Reading mutations in a nanobody against a YkgJ family protein

The target is a YkgJ family cysteine cluster protein from Synergistaceae.

Target sequence: MHYWWERDGVRFECTACGRCCGGEPGSIWVTPAERARIAGELGIDEIALRKEYLTRREGRCSIKEMENYDCIFLERNSRRCKIYKVRPLQCRLFPFWPSILKDKKVWNFYANRCPGMNNGKYYSPEIIKKFLNLPSAEIL

Starting nanobody, numbered sequentially along the chain: QLQLVESGGGLVQAGGSMRLSCAASGSVAVHLMGWHRQAPGKQRELVAAIYGEDTLYDDSVKGRFTISRDNTKNTVYLQMNSLKVEDTAVYYCARISYKSHKVEYWGQGTQVTVSS

Predicted starting complex, target first:
Amino acid sequence: MHYWWERDGVRFECTACGRCCGGEPGSIWVTPAERARIAGELGIDEIALRKEYLTRREGRCSIKEMENYDCIFLERNSRRCKIYKVRPLQCRLFPFWPSILKDKKVWNFYANRCPGMNNGKYYSPEIIKKFLNLPSAEIL
Amino acid sequence: QLQLVESGGGLVQAGGSMRLSCAASGSVAVHLMGWHRQAPGKQRELVAAIYGEDTLYDDSVKGRFTISRDNTKNTVYLQMNSLKVEDTAVYYCARISYKSHKVEYWGQGTQVTVSS
Repeated sequence: MHYWWERDGVRFECTACGRCCGGEPGSIWVTPAERARIAGELGIDEIALRKEYLTRREGRCSIKEMENYDCIFLERNSRRCKIYKVRPLQCRLFPFWPSILKDKKVWNFYANRCPGMNNGKYYSPEIIKKFLNLPSAEIL
Repeated sequence: QLQLVESGGGLVQAGGSMRLSCAASGSVAVHLMGWHRQAPGKQRELVAAIYGEDTLYDDSVKGRFTISRDNTKNTVYLQMNSLKVEDTAVYYCARISYKSHKVEYWGQGTQVTVSS
């Protein structure tokens, strides 16, 4: 099996533009470990976190969205993520999801909206394989 | 909850054309919408997707299929031209999360059968 990136790798660098965090509905899943880290970053306990910032969808825990579909952690004025340092794996691994990496056309589709894709830091095929082998990456 | 209802499927000869429609029960204007298909004995696969004015096609259908939508009718279309026997499948309309690239809602599916 040969992926399109296995010869030359890719480039990516997050510009912190907030485009992936807002304007579109969608679940951002959080694991128990991720909930603990987010609660710690915010200085609150996990009961308060679940009450204020989380919701359940299809039996799983997801981050709440505002009525305009912005992630609840997207700062209104700065458009920066309030919890960037401890953001869920789904957000941290973007754009290195199996679903995006398996097909160059999907990669290009996301690159039309993310200014960090195809720019900045080089990621070798070996590094990309490590991301795909992360235990949690299978659920992405 | 959002409901997606596909229509327009049926039997068609190879080389023919067919248009599928997906009627949504609510607005899908800001959403990533897609058509998937599942051939007998195979995995369900993405055929085409549309998000705003951006489109994505699987290589097997590029140049033959066109995804489009009418936001005033909350309807997504798949125009299928130059159909091949290999296009025989159940076609599903889907709303896909841009934030995860995972399907959030599936339609019930419509059968397309291409005879030689």

No experiment stands behind the structures and binding outcomes described here; all of them are computed predictions.

Step 1 takes the starting nanobody as the template, meaning the best design so far, and applies Y98->E and S100->F. In silico, this looks like a large downgrade. In the template, Y98 of CDR3 rests against target E24, Y110 and R113, and its backbone hydrogen-bonds to Y110, while binder S100 only grazes the target. The mutant cannot be placed reliably, so its contacts are unknown. Glutamate would remove an aromatic surface and put negative charge beside target E24, and phenylalanine may be too large for the serine's place.

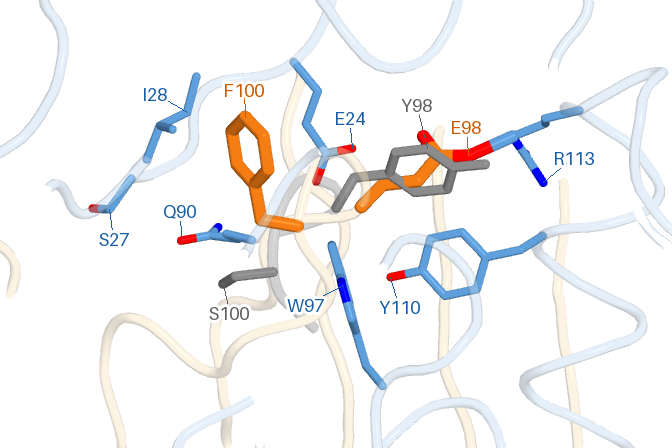
Y98->E and S100->F near target E24, W97, Y110 and R113, with old side chains in gray, new ones in orange and target residues in blue. Only one of the repeated predictions is pictured each time, with dashes for its possible hydrogen bonds; the description keeps to bonds found in a majority of the models.

Step 2 pairs L56->Q with E104->Y. If tested, this variant should come out behind the template. L56 in CDR2 lies against target K105, V106 and F109, a helical patch with plenty of nonpolar surface, whereas binder E104 makes only glancing contact. No dependable model of the new complex emerges, but a polar amide is plausibly a poorer partner for that patch than leucine.

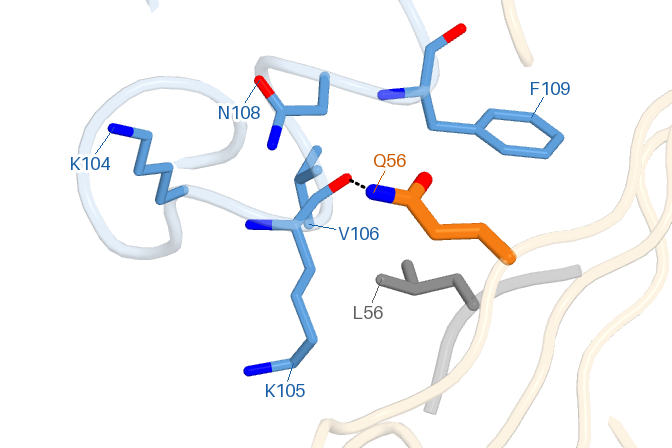
L56->Q beside target K105, V106 and F109.

Step 3 brings in K99->Y and E104->Q, which are predicted to lower affinity sharply. K99 in CDR3 forms a salt bridge with target E65, hydrogen-bonds to the backbone of target E24 and Y69, and runs along G26 and I28. Its own backbone bonds to target Q90. The mutant's position is uncertain, but replacing a slender, charged side chain with a neutral ring seems a likelier cause than the change at peripheral binder position 104.

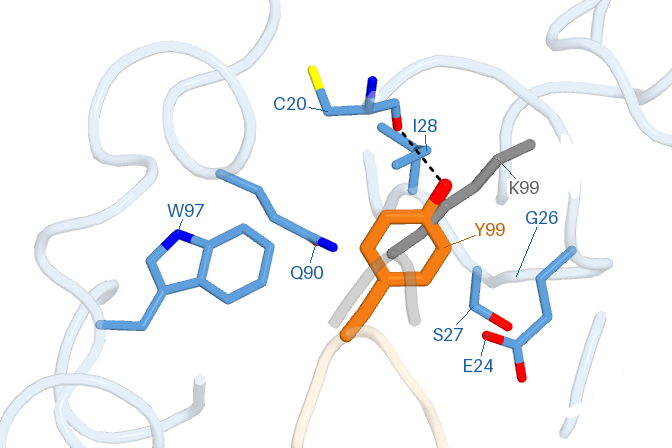
K99->Y among target E24, G26, I28 and Q90.

In step 4, once L56->K and Y98->N are in the sequence, affinity is expected to be much lower. The model settles on no clear arrangement, so we reason from the old contacts. Lysine would bring positive charge to the patch around target K105, and asparagine is too small to cover target Y110 and R113 as tyrosine does. Either could account for the loss.

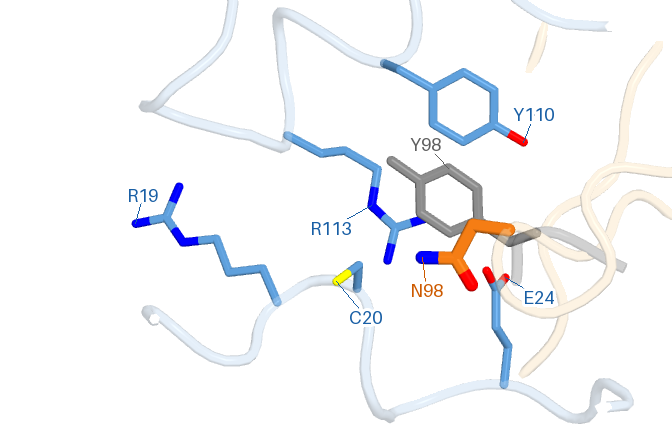
Y98->N near target E24, Y110 and R113.

Step 5 changes CDR1 with V30->W and H31->E. The computed outcome for binding is a steep decline. Both original residues touch target P25, and V30 also meets target Y69. Tryptophan may overfill the space by this loop, and glutamate offers little to a proline ring, although there is no trustworthy mutant structure to check either idea against.

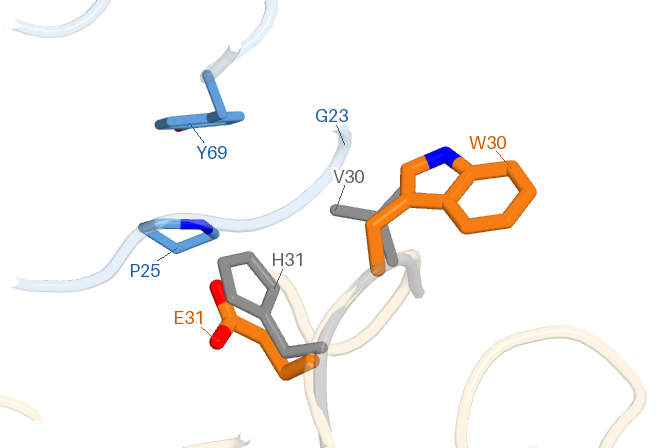
V30->W and H31->E beside target P25 and Y69.

In step 6, S97->M and Y98->S leave the modelled hold on the target far looser than the template's. Binder S97 only brushes target G26, S27 and Y110, and methionine might crowd that spot. Serine at 98 gives up the ring that lies against target E24, Y110 and R113. The new contacts cannot be read with confidence, and the starting sequence remains the template.

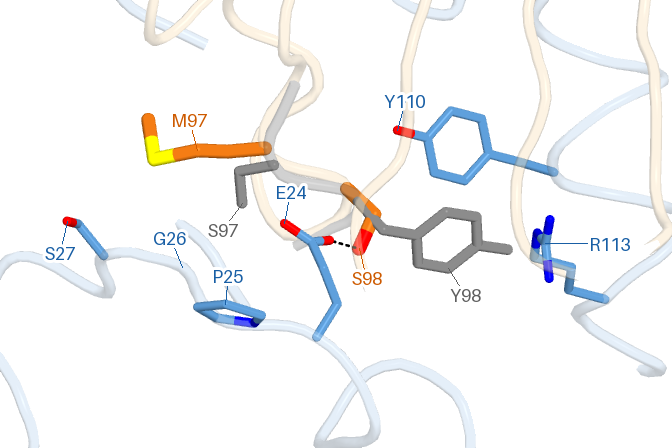
S97->M and Y98->S near target G26, S27, Y110 and R113.

Step 7 checks Y51->L and S97->D in silico, and the pair looks like a large upgrade. In CDR2, L51 loses the tyrosine's hydrogen bond to target E24 but still sits against E24, F109 and R113. In CDR3, D97 turns a marginal contact into packing against target G26 and a hydrogen bond to the backbone of target S27. A carboxylate is a good acceptor for exposed backbone NH groups, which may be why it suits this loop.

Elsewhere, target K105 switches its salt bridge from binder D59 to D58 and gains contact with framework L46. Neither mutation is tried alone, so the credit belongs to the pair. Both are carried forward in the new template.

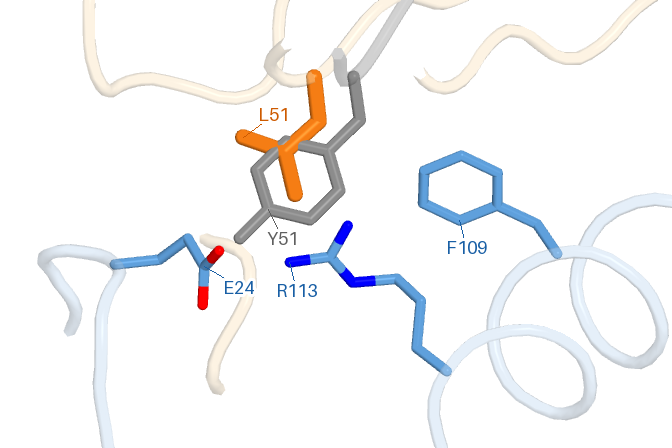
Y51->L against target E24, F109 and R113.

Step 8 combines H31->M and D58->Y. In a test, it would be expected to fall behind the template. M31 touches target P25 much as histidine does, but Y58 gives up the salt bridge and packing with target K105 and only skims target D103. Binder L46 also loses K105, and binder Y98 loses a contact with target F109. A new hydrogen bond from binder R95 to the backbone of target P25 apparently does not compensate.

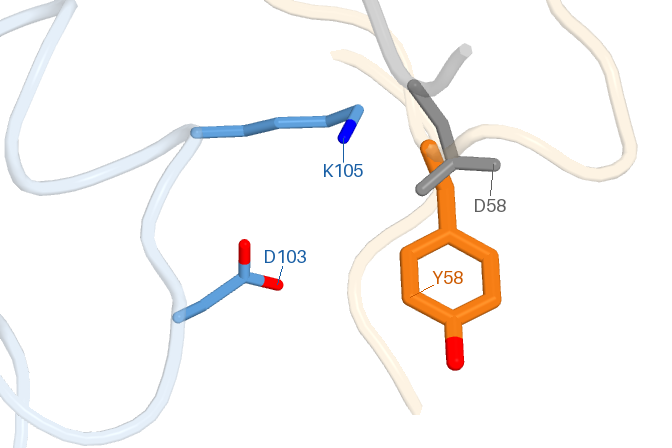
D58->Y near target D103 and K105.

Step 9 introduces D58->Q and K99->Q, and their predicted effect is to cut affinity greatly. Q58 has no lasting contact with the target. Q99 keeps target G26 and the backbone bond to Q90, and finds the backbone of target C20, but loses the links to E24, I28, E65 and Y69. Each mutation removes a salt bridge, suggesting that a neutral amide is a poor substitute for a matched charge at one or both sites.

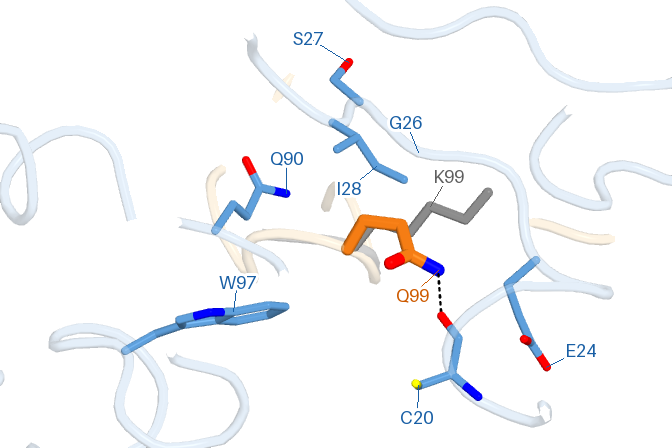
K99->Q among target C20, E24, G26 and Q90.

In step 10, with L51->H and D58->Y in place, computed affinity is much lower. This variant has no reliable bound structure. Histidine is more polar and more rigid than leucine and may fit poorly against target F109, while tyrosine cannot pair its charge with target K105 as aspartate does, because it has none. The same D58->Y accompanies a smaller loss in step 8, hinting that H51 adds a cost of its own.

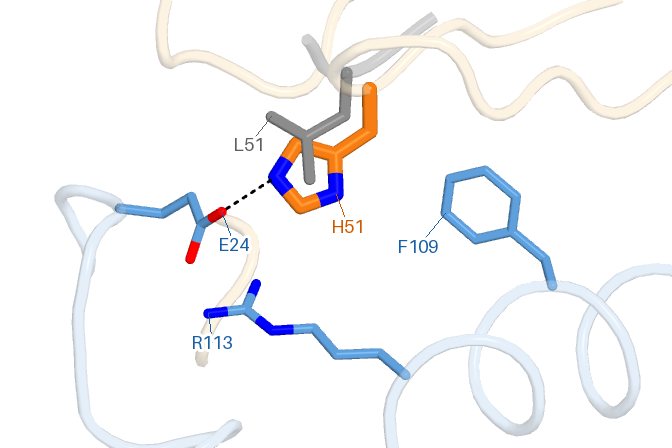
L51->H beside target E24, F109 and R113.

Step 11 makes the mutations L56->F and Y98->R. The result for predicted binding is a large decline. F56 still reaches target K105 and F109 but no longer V106. R98 retains the backbone hydrogen bond to target Y110, yet loses the ring's packing and places positive charge close to target R113, where repulsion is likely. Binder L46, D54 and S100 lose contacts too, so the disturbance spreads beyond the mutated sites.

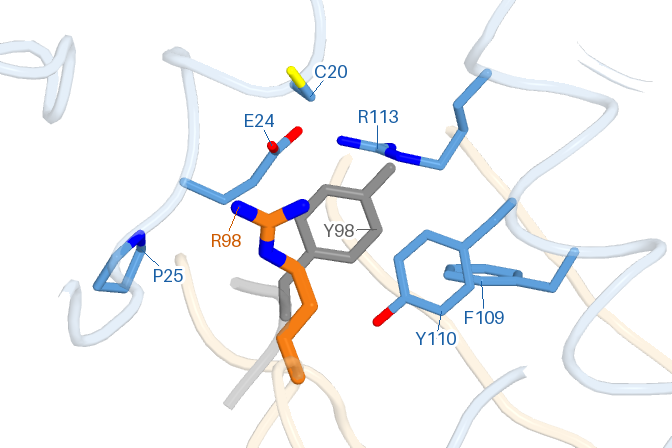
Y98->R near target E24, F109, Y110 and R113.

In step 12, L51->I and Y98->Q leave the nanobody with a much looser predicted grip than the template has. I51 keeps target E24 and F109 but loses R113. Q98 hydrogen-bonds to target E24 and preserves the backbone bond to Y110, without the tyrosine's broad packing or its hydrogen bond to R113. Binder L32 also comes away from target F109. The new polar contact does not appear to replace the lost surface.

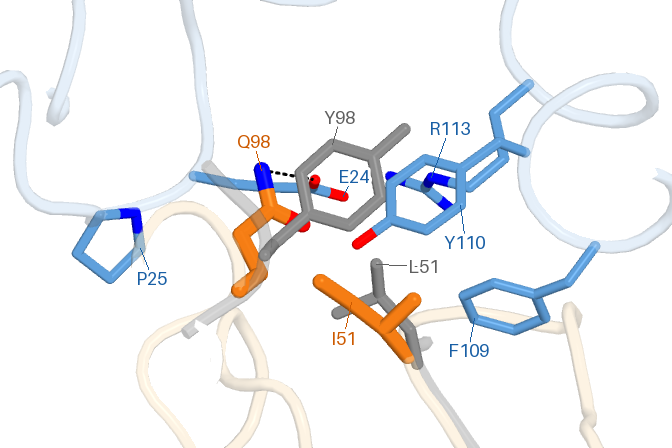
L51->I and Y98->Q near target E24, F109, Y110 and R113.

Step 13 examines L51->Y and Y98->M, which in silico look like a downgrade. The restored Y51 meets target E24 and R113 but not F109. M98 keeps the backbone bond and still lies against target Y110 and R113, while binder L46 and D58 lose target K105. The drop is milder than in the other steps that replace Y98, perhaps because methionine preserves some of its packing, though the partner mutations differ.

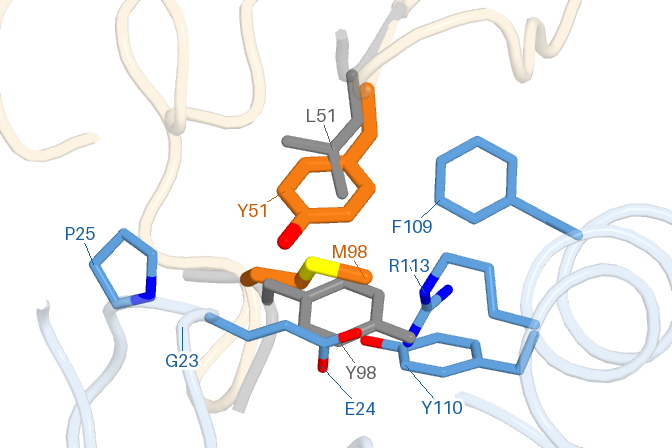
L51->Y and Y98->M beside target E24, F109, Y110 and R113.

Step 14 joins L56->S to D58->Y. If tested, it should finish far behind the template. The short S56 reaches target F109 but no longer K105 or V106. Y58 leans on target K105 this time, without a salt bridge, and binder L46, D54 and S100 lose contacts. Thinner coverage of the helix, together with the missing charge pair, is a reasonable explanation.

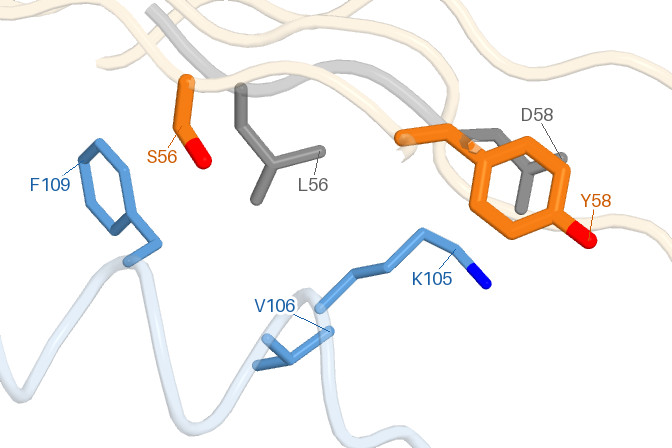
L56->S and D58->Y near target K105, V106 and F109.

Step 15 applies V30->L and H101->F, which raise the predicted affinity. L30 keeps target P25 and Y69 with a slightly larger aliphatic side chain. In CDR3, F101 sits against target S99, V106 and Y110 as histidine does, but without the hydrogen bond to Y110. Binder K99 also loses its bond to the backbone of target Y69. The contacts alone do not explain the gain; better burial of nonpolar surface at either site is one possibility. Both mutations enter the template.

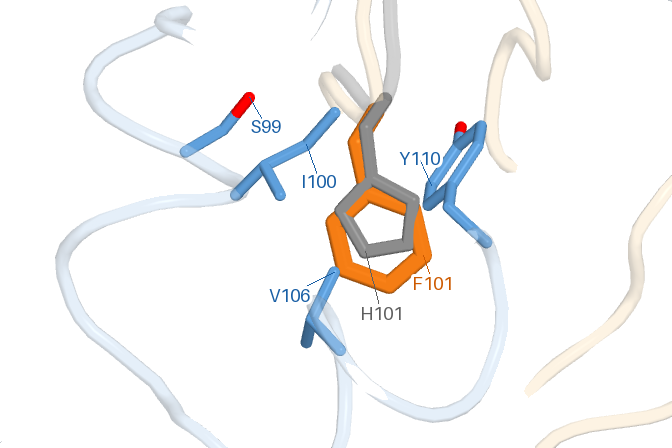
H101->F against target S99, V106 and Y110.

The best design overall carries V30->L, Y51->L, S97->D and H101->F. It is predicted to bind far better than the start, and its interface is modelled with confidence.

Final nanobody: QLQLVESGGGLVQAGGSMRLSCAASGSVALHLMGWHRQAPGKQRELVAAILGEDTLYDDSVKGRFTISRDNTKNTVYLQMNSLKVEDTAVYYCARIDYKSFKVEYWGQGTQVTVSS

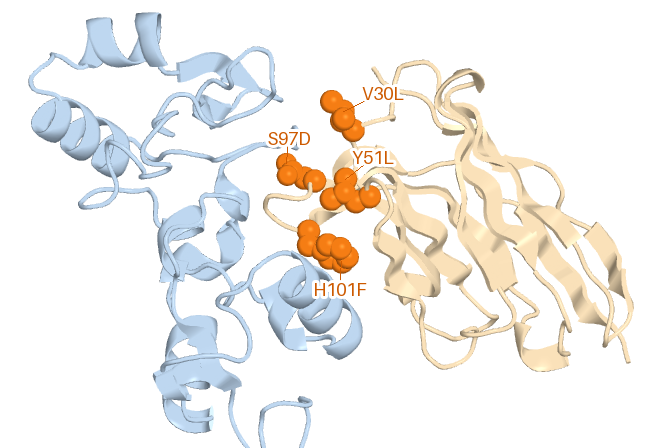
The whole final complex, with the target in pale blue, the nanobody in pale orange and the side chains that differ from the start as orange spheres.

Against this target, the predictions favor a CDR3 that combines polar contacts to the target's loops with aromatic packing on its helices. That means aspartate at 97 for the backbone of target S27, tyrosine at 98 across target E24, F109, Y110 and R113, and lysine at 99 for target E65. Phenylalanine at 101 suits target V106 and Y110. Around this core, they favor medium-sized aliphatic side chains: leucine at 30 by target P25 and Y69, and leucines at 51 and 56 around target F109. Aspartate at 58 supplies a charge partner for target K105.

The predictions disfavor variants that replace Y98, especially with a small, polar or charged residue, remove the charge at 58 or 99, put a polar side chain at 56, or bring tryptophan and glutamate to 30 and 31. Because every step changes two residues, these preferences are firmest where they recur with different partners, as at binder positions 56, 58, 98 and 99.